Q: The target is a bacterial DUF3630 family protein: MSGLKNILFSDKPGKPLEVDICAVPGWDGFDKLIQFLKNEYSVEIINCIDGPDARRWTLKAEGQEFELRHEDPYGNSLVAPTSASESIVRKIALDLEKRLAHLR

The starting nanobody, numbered sequentially along its chain: QVQLQESGGGLVQPGGSLRLSCAASGSISNILNVGWYRQTPGNQRELVATIVADVYIYYADSLKGRFTISRENAENTVYLQMNSLKPEDTAIYYCKYSLLIAEFEDTDYWGQGTQVTVSS

Computed backbone of the complex, before any changes:
């Protein structure tokens, strides 16, 4: 049995909180995550930057801005650019972990 | 079951315009994205334009300003308006609908393709 995790936290001192959504990879996986965030968190899309191999969308939920990013080859991640945004990102990450555990 | 039918392709002179249509029939729900791709012989299909979450539109960088994607929800039809056509736009154009079939699981439907030829 592989030790692969659905999500991975990168919570290092002095760095923004980053949560890799390992189980929802790829360019189309980014779209699935956007749809999830719109449906479950009513996110407002503030800004969208898409390049040939990367995406960075700024989203707002519960009064806080955060990012969904795609970077080849690393996949999709949630990023809290400030400490004020960490609680919404952790909330979403834990919710994702629970939902992804049901996809056997 | 979803069936896609492209139309509007054909032969056009450089600088001309074409409007492609893709009508979807069958059980259409939970659309993740819908878009247009194109393919030349010996190459992989490349993205032309896509609509994500019904609100965000992405265009391939080389095509910005000449092509416009739009969608008519009531008819389940997506369009590609192609202006200022160049010989390098010659390809088979395919539409794709990606539908969510479960949380974080999608399936793709592709049309059969319509030929666009830009030649004097």
């Amino acid at each position: 049995m592989s030790g692969l995790k659905n999500i991975l936290f990168s919570d290092k001192p002095g760095k923004p909180l980053e949560v890799d959504i390992c189980a929802v990879p790829g360019w189309d996986g980014f779209d699935k995550l956007i749809q999830f965030l719109k449906n479950e968190y009513s996110v407002e899309i503030i800004n969208c930057i898409d390049g040939p191999d990367a995406r960075r969308w700024t989203l707002k939920a519960e009064g806080q801005e955060f990012e969904l990013r795609h970077e080849d080859p690393y996949g999709n991640s949630l990023v809290a650019p400030t400490s004020a945004s960490e609680s919404i990102v952790r909330k979403i990450a834990l919710d994702l972990e629970k939902r992804l555990a049901h996809l056997r | 079951q979803v069936q896609l039918q492209e139309s509007g392709g054909g032969l056009v002179q450089p600088g001309g315009s074409l409007r492609l249509s893709c009508a979807a029939s069958g059980s259409i729900s939970n659309i993740l994205n819908v878009g247009w791709y194109r393919q030349t012989p010996g190459n992989q299909r490349e993205l032309v334009a896509t609509i994500v979450a019904d609100v965000y539109i992405y265009y391939a960088d080389s095509l910005k300003g000449r092509f416009t994607i739009s969608r008519e929800n009531a008819e389940n039809t997506v369009y590609l308006q192609m202006n200022s056509l160049k010989p390098e736009d010659t390809a088979i154009y395919y539409c794709k609908y990606s539908l969510l079939i479960a949380e974080f699981e999608d399936t793709d439907y592709w049309g059969q393709g319509t030929q666009v030829t830009v030649s004097s």

A: All structures and binding changes here are computed predictions, not laboratory measurements.

Q: What do Val52Ile and Tyr58Lys do? In the binder's CDR2, Val52 rests against target Asp31, and Tyr58 against target Asp50.

A: Predicted binding is essentially unchanged, so the starting design remains the parent. Ile52 only grazes target Asp31, Arg55 and Trp57, while Lys58 brushes target Trp27.

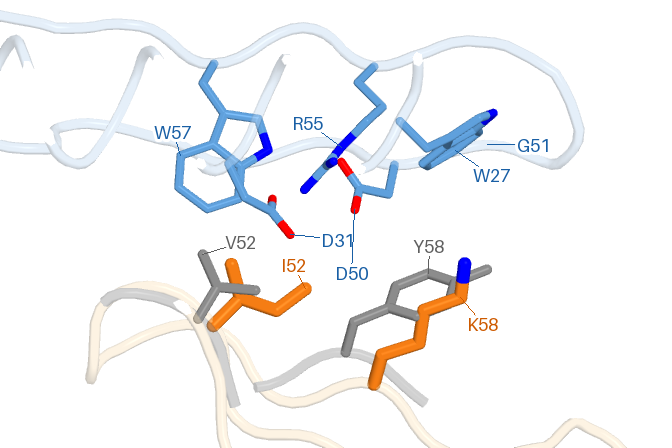
Val52Ile and Tyr58Lys near target Asp31 and Asp50, with old side chains gray, new ones orange and target residues blue. Here and below, any dashes link polar atoms that lie close in one sampled model; some don't hold up in repeat predictions, and the text doesn't count them.

Q: What about Tyr58Phe, at that Asp50 contact, with Glu105Gln in CDR3, where the glutamate skims target Lys32?

A: The mutant ranks about level and is not kept. Both contacts persist, suggesting that neither the hydroxyl nor the charge contributes much.

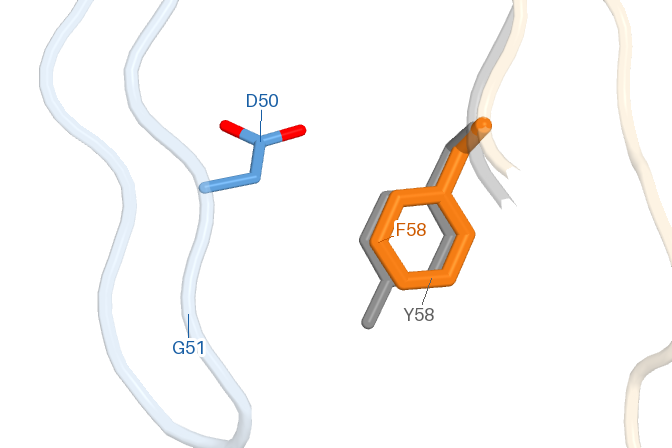
Tyr58Phe beside target Asp50 and Gly51.

Q: And Tyr58Phe with Phe104Met? CDR3's Phe104 sits among target Val24, Phe36, Leu96, Leu100 and Leu103, with a backbone hydrogen bond to target Lys32.

A: Predicted binding is far weaker, and the binder cannot be placed reliably. Since Tyr58Phe is tolerated in the previous mutant, the likely cause is losing the ring at 104 from this hydrophobic pocket.

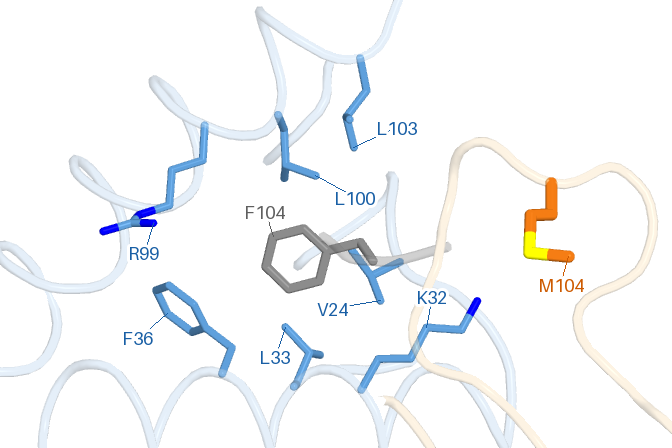
Phe104Met overlaid on the parent's pose, near target Val24 and Phe36.

Q: Suppose Phe104Tyr comes with Ala53Glu, where CDR2's alanine touches target Lys38 and makes a backbone hydrogen bond to it?

A: This ranks far lower, with no dependable pose. Burying either a hydroxyl or a carboxylate could be costly, but their effects cannot be separated.

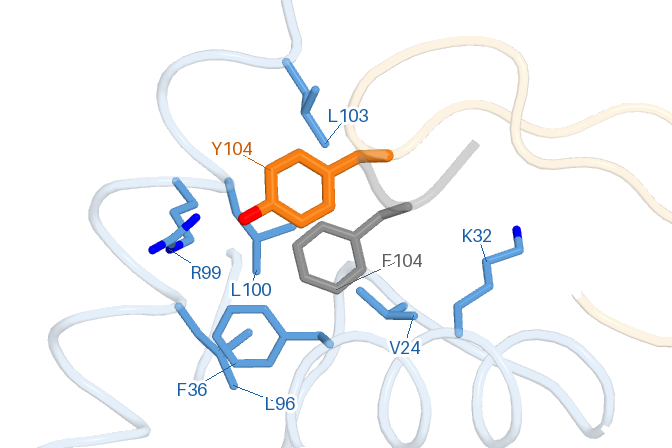
Phe104Tyr overlaid on the parent's pose, near target Phe36 and Leu96.

Q: How do Lys96Asn and Asp106Tyr fare in CDR3? Lys96 grazes target Asp28, while Asp106 lies near that like charge and forms a salt bridge with target Lys32.

A: The modelled interaction gets much weaker. The placement is uncertain, so contacts cannot show which mutation is responsible.

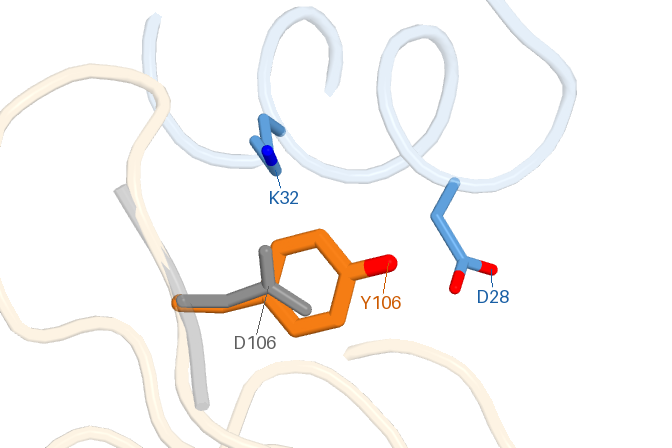
Asp106Tyr overlaid on the parent's pose, near target Asp28 and Lys32.

Q: What about Ala53Val, beside target Lys38, with Asp106Ser at that salt bridge?

A: Predicted binding is improved, and this becomes the parent. Val53 keeps the backbone hydrogen bond and reaches target Asp31, Ile34 and Trp57, while Ser106 scarcely meets target Lys32. Binder Val55 gains target Ile45, and binder Tyr58 leaves target Asp50. The added nonpolar packing plausibly helps, and the salt bridge appears dispensable.

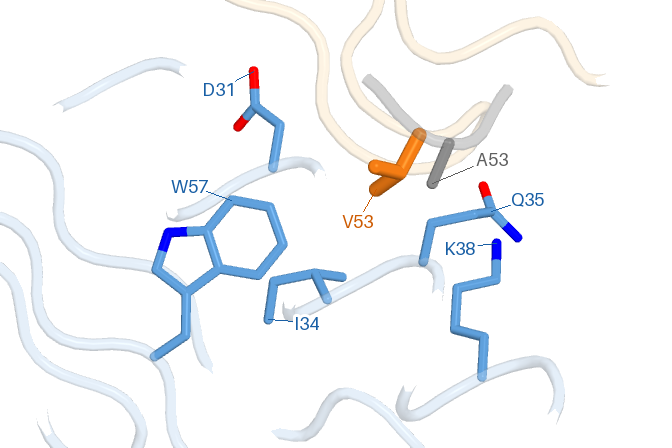
Ala53Val among target Asp31, Ile34, Lys38 and Trp57.

Q: What happens with Ile31Tyr and Phe104Ile? CDR1's Ile31 lightly touches target Gln35, and Phe104 occupies the pocket.

A: By the model, the mutant is far less likely to bind, and no clear pose emerges. Branched isoleucine may fit poorly where a flat ring sits, though Tyr31 could contribute.

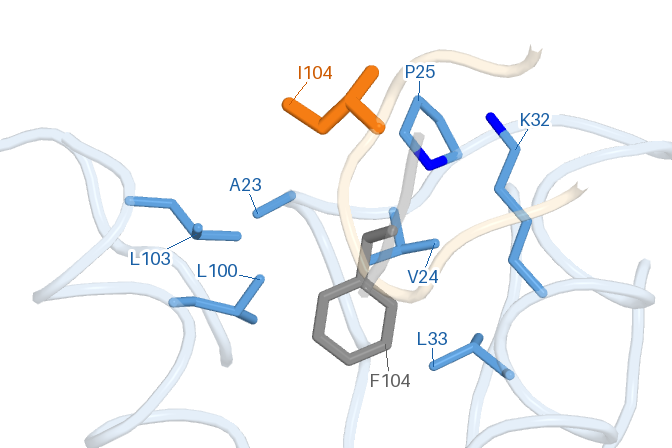
Phe104Ile overlaid on the parent's pose, near target Val24 and Leu33.

Q: And Phe104Leu in that pocket with Leu32Glu, where CDR1's leucine lies against target Asp31 and Lys32?

A: Predicted binding is greatly reduced, leaving the pose unresolved. Glutamate might be repelled by target Asp31, and leucine might underfill the pocket.

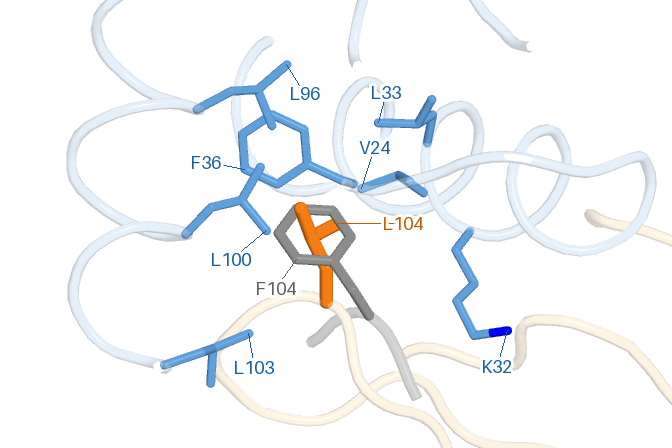
Phe104Leu among target Val24, Phe36 and Leu100.

Q: What if Leu32Lys accompanies Val53Ser? Both parent residues touch target Asp31, and Val53 also meets target Ile34 and Trp57.

A: The mutant ranks far below the parent and has no trustworthy pose. Both mutations replace hydrophobic side chains with polar ones, which probably sacrifices packing.

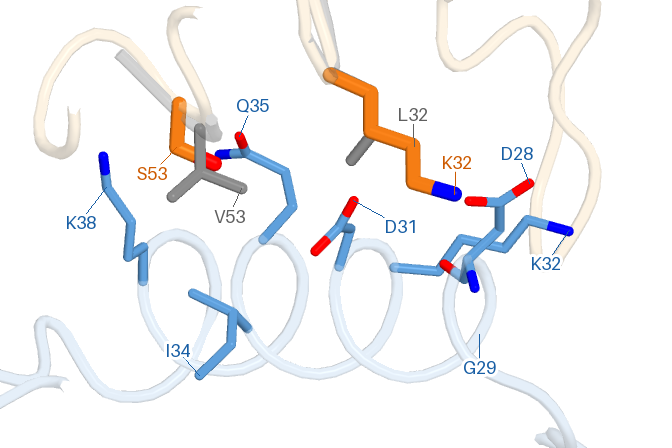
Val53Ser and Leu32Lys overlaid on the parent's pose, near target Asp31 and Ile34.

Q: How about Tyr58Lys with Leu100Met? Binder Tyr58 now has no stable contact, and binder Leu100, in CDR3, leans on target Gln35.

A: This ranks higher, and both mutations carry forward. Met100 lies against target Lys32, and Lys58 just brushes target Trp27. Binder Asn30 gains a hydrogen bond to target Gln35, and Phe104 gains packing against target Lys32. The benefit may come from the loops settling together, with neither mutation isolated.

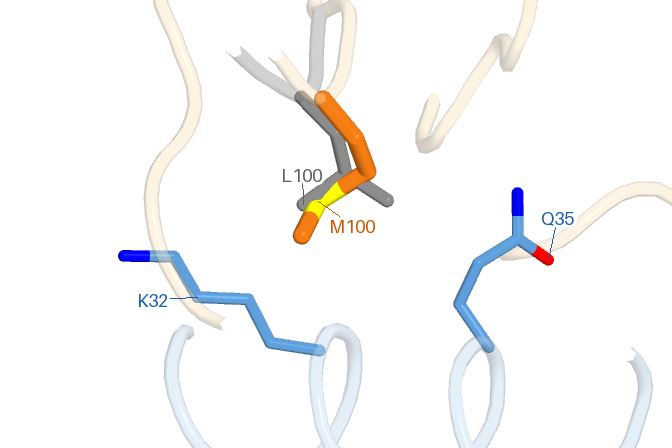
Leu100Met beside target Lys32 and Gln35.

Q: What of Met100Leu with Glu103Leu? Met100 touches target Lys32, and CDR3's Glu103 forms a salt bridge with target Arg99.

A: Predicted binding is about the same, so the parent stays. Binder Leu100 contacts target Lys32 and Gln35, and binder Leu103 meets target Phe36, Arg99 and Leu103. That packing may offset the lost salt bridge.

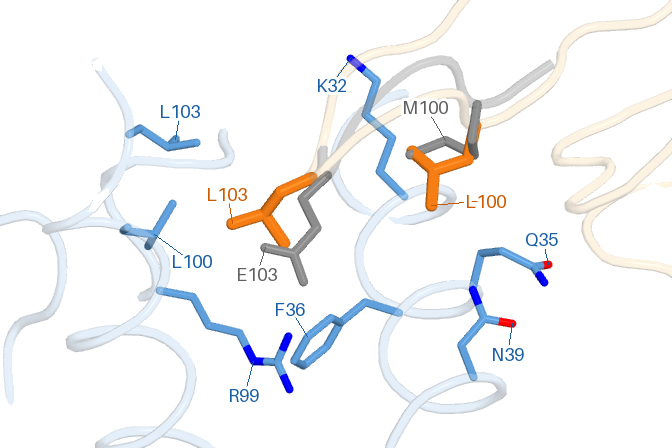
Glu103Leu and Met100Leu near target Gln35, Phe36 and Arg99.

Q: And Glu103Leu, at the same salt bridge, with Tyr56Leu? CDR2's Tyr56 covers target Cys48, Asp50 and Trp57.

A: The modelled interaction gets stronger, making this the parent. Leu56 retains target Asp50 and Trp57, and binder Leu103 again meets target Phe36, Arg99 and Leu103. Binder Lys58 gains a salt bridge to target Asp50, despite nearing positive target Arg55. Perhaps the smaller residue at 56 lets the lysine approach, although Tyr56Leu is not assessed alone.

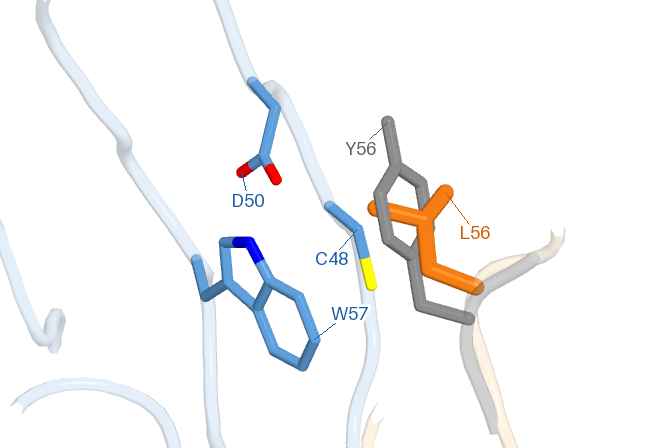
Tyr56Leu beside target Cys48, Asp50 and Trp57.

Q: What do Asn33Asp and Phe104His do? CDR1's Asn33 skims target Asp31, and Phe104's pocket contacts now include target Leu33.

A: Predicted binding is much weaker, without a reliable placement. Histidine is probably too polar for the pocket, and aspartate may repel target Asp31.

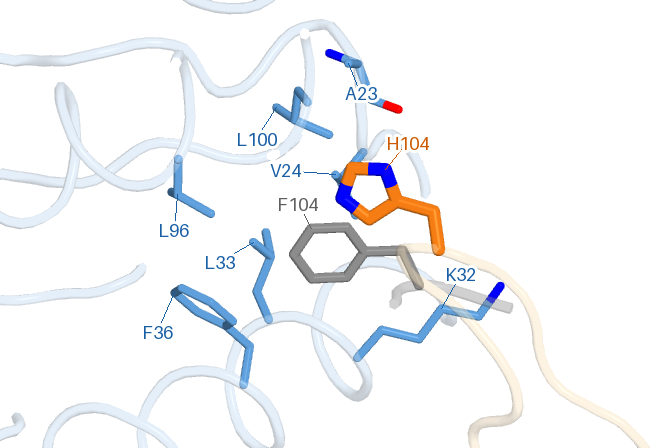
Phe104His overlaid on the parent's pose, near target Leu33 and Phe36.

Q: What about Leu32Trp with Phe104Ile in the pocket? Binder Leu32 now spans target Asp31, Lys32 and Gln35.

A: It ranks far lower. Trp32 keeps those partners, but Ile104 holds only target Val24 and loses the backbone hydrogen bond. The Lys58 salt bridge also disappears, though binder Asp54 gains one with target Lys38. The poorly filled pocket seems the likeliest cause.

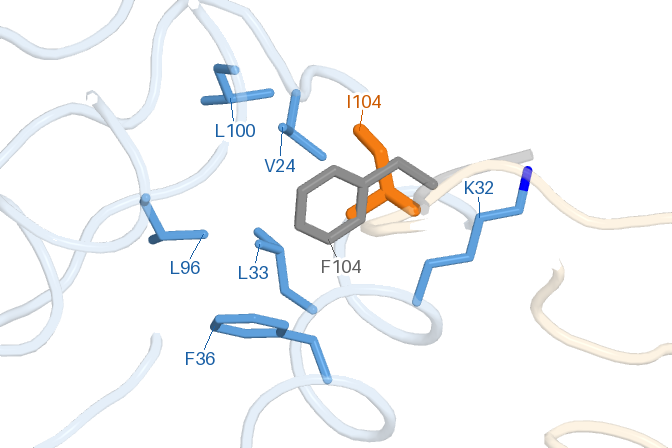
Phe104Ile among target Val24, Leu33 and Phe36.

Q: And Met100Val with Leu103Ile? Met100 touches target Lys32 and Gln35; binder Leu103 touches target Phe36, Arg99 and Leu103.

A: Predicted binding is reduced. Ile103 keeps the same partners, but Val100 only grazes target Gln35. Phe104 loses its backbone hydrogen bond, although binder Ile31 and Asn33 gain hydrogen bonds. Valine may be too short to lie along the target helix.

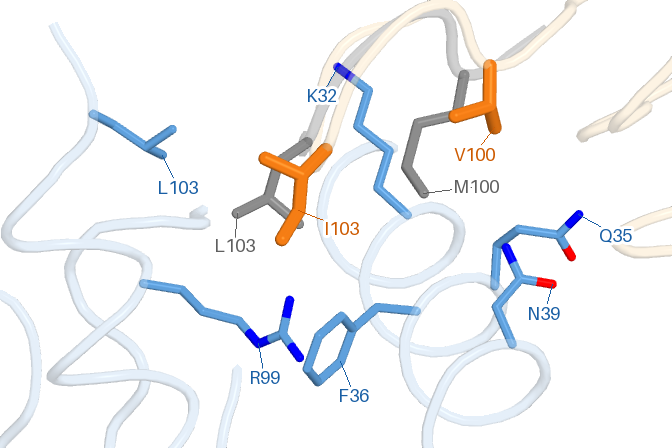
Leu103Ile and Met100Val near target Lys32, Gln35 and Phe36.

Q: How does Leu32Gln, against target Asp31, Lys32 and Gln35, fare with Phe104Tyr in the pocket?

A: The model finds this mutant much less likely to bind and settles on no pose. Both mutants carrying Tyr104 rank far lower, consistent with a pocket that disfavors a hydroxyl, though each has another mutation.

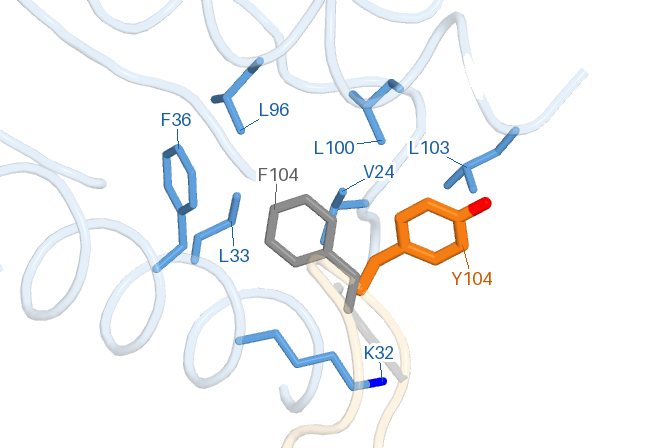
Phe104Tyr among target Leu33, Phe36 and Leu96.

Q: What about Leu103Asn with Phe104Leu, changing neighbors that both contact target Phe36?

A: The modelled interaction gets weaker. Asn103 retains only target Leu103. Leu104 keeps the backbone hydrogen bond and target Lys32 and Phe36, but loses the rest of the pocket. Binder Met100 picks up target Phe36, apparently too little to replace the lost hydrophobic contact.

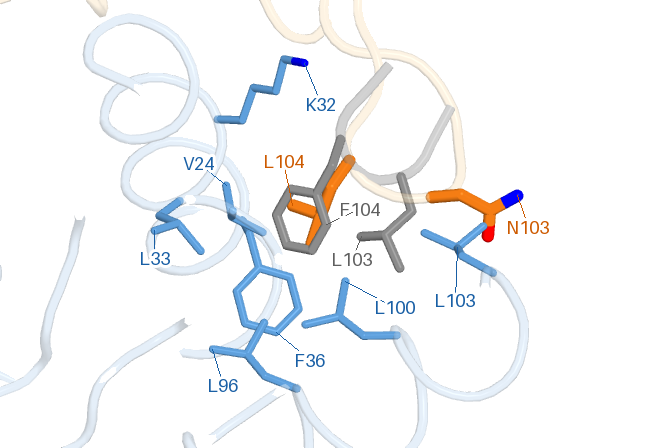
Phe104Leu and Leu103Asn near target Lys32, Phe36 and Leu103.

Q: And Leu32Ile with Asn33Asp? Leu32 lies across target Asp31, Lys32 and Gln35, while Asn33 hardly reaches target Asp31.

A: The mutant ranks lower. Ile32 keeps only target Gln35, Asp33 has no lasting contact, and the Lys58 salt bridge goes, despite new packing elsewhere. Altered branching at 32 or repulsion from target Asp31 could be responsible.

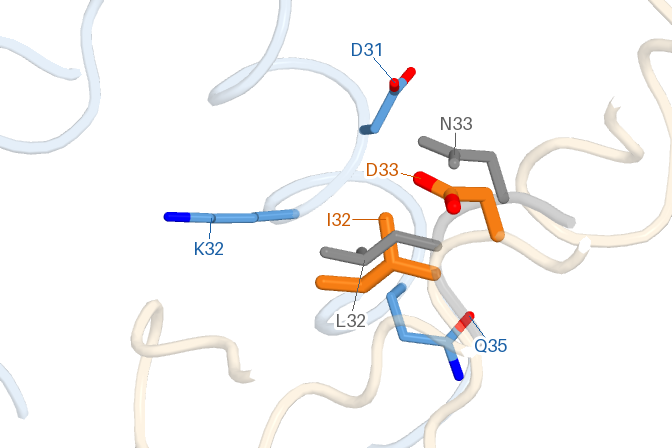
Leu32Ile and Asn33Asp near target Asp31, Lys32 and Gln35.

Q: Which design ranks highest overall?

A: The one carrying Ala53Val, Tyr56Leu, Tyr58Lys, Leu100Met, Glu103Leu and Asp106Ser ranks far above the start, with a confidently predicted interface: QVQLQESGGGLVQPGGSLRLSCAASGSISNILNVGWYRQTPGNQRELVATIVVDVLIKYADSLKGRFTISRENAENTVYLQMNSLKPEDTAIYYCKYSLMIALFESTDYWGQGTQVTVSS

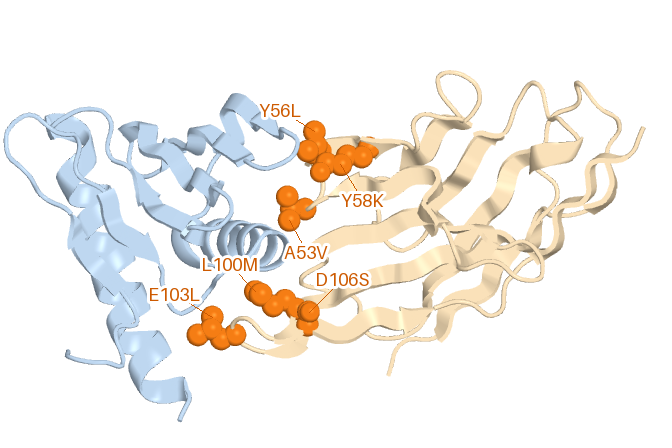
The final complex, target pale blue and binder pale orange, with side chains that differ from the start as orange spheres.

Q: What does this target want from a binder?

A: The predictions favor hydrophobic packing against its helices, centered on binder Phe104 in the pocket of target Val24, Leu33, Phe36, Leu96 and Leu100. Every mutant replacing that phenylalanine ranks lower, usually far lower, though each also carries another mutation. Nearby, they favor leucine at binder 103 against target Phe36, plus leucine at 32 and methionine or leucine at 100 along target Lys32 and Gln35.

In CDR2, they favor valine at 53 against target Ile34 and Trp57, and leucine at 56 alongside lysine at 58, which pairs with target Asp50. The starting salt bridges from binder 103 and 106 appear expendable. As far as paired mutations can show, the things to avoid are smaller or more polar residues at 104, polar ones at 53, valine at 100, aspartate at 33, and replacing Leu32.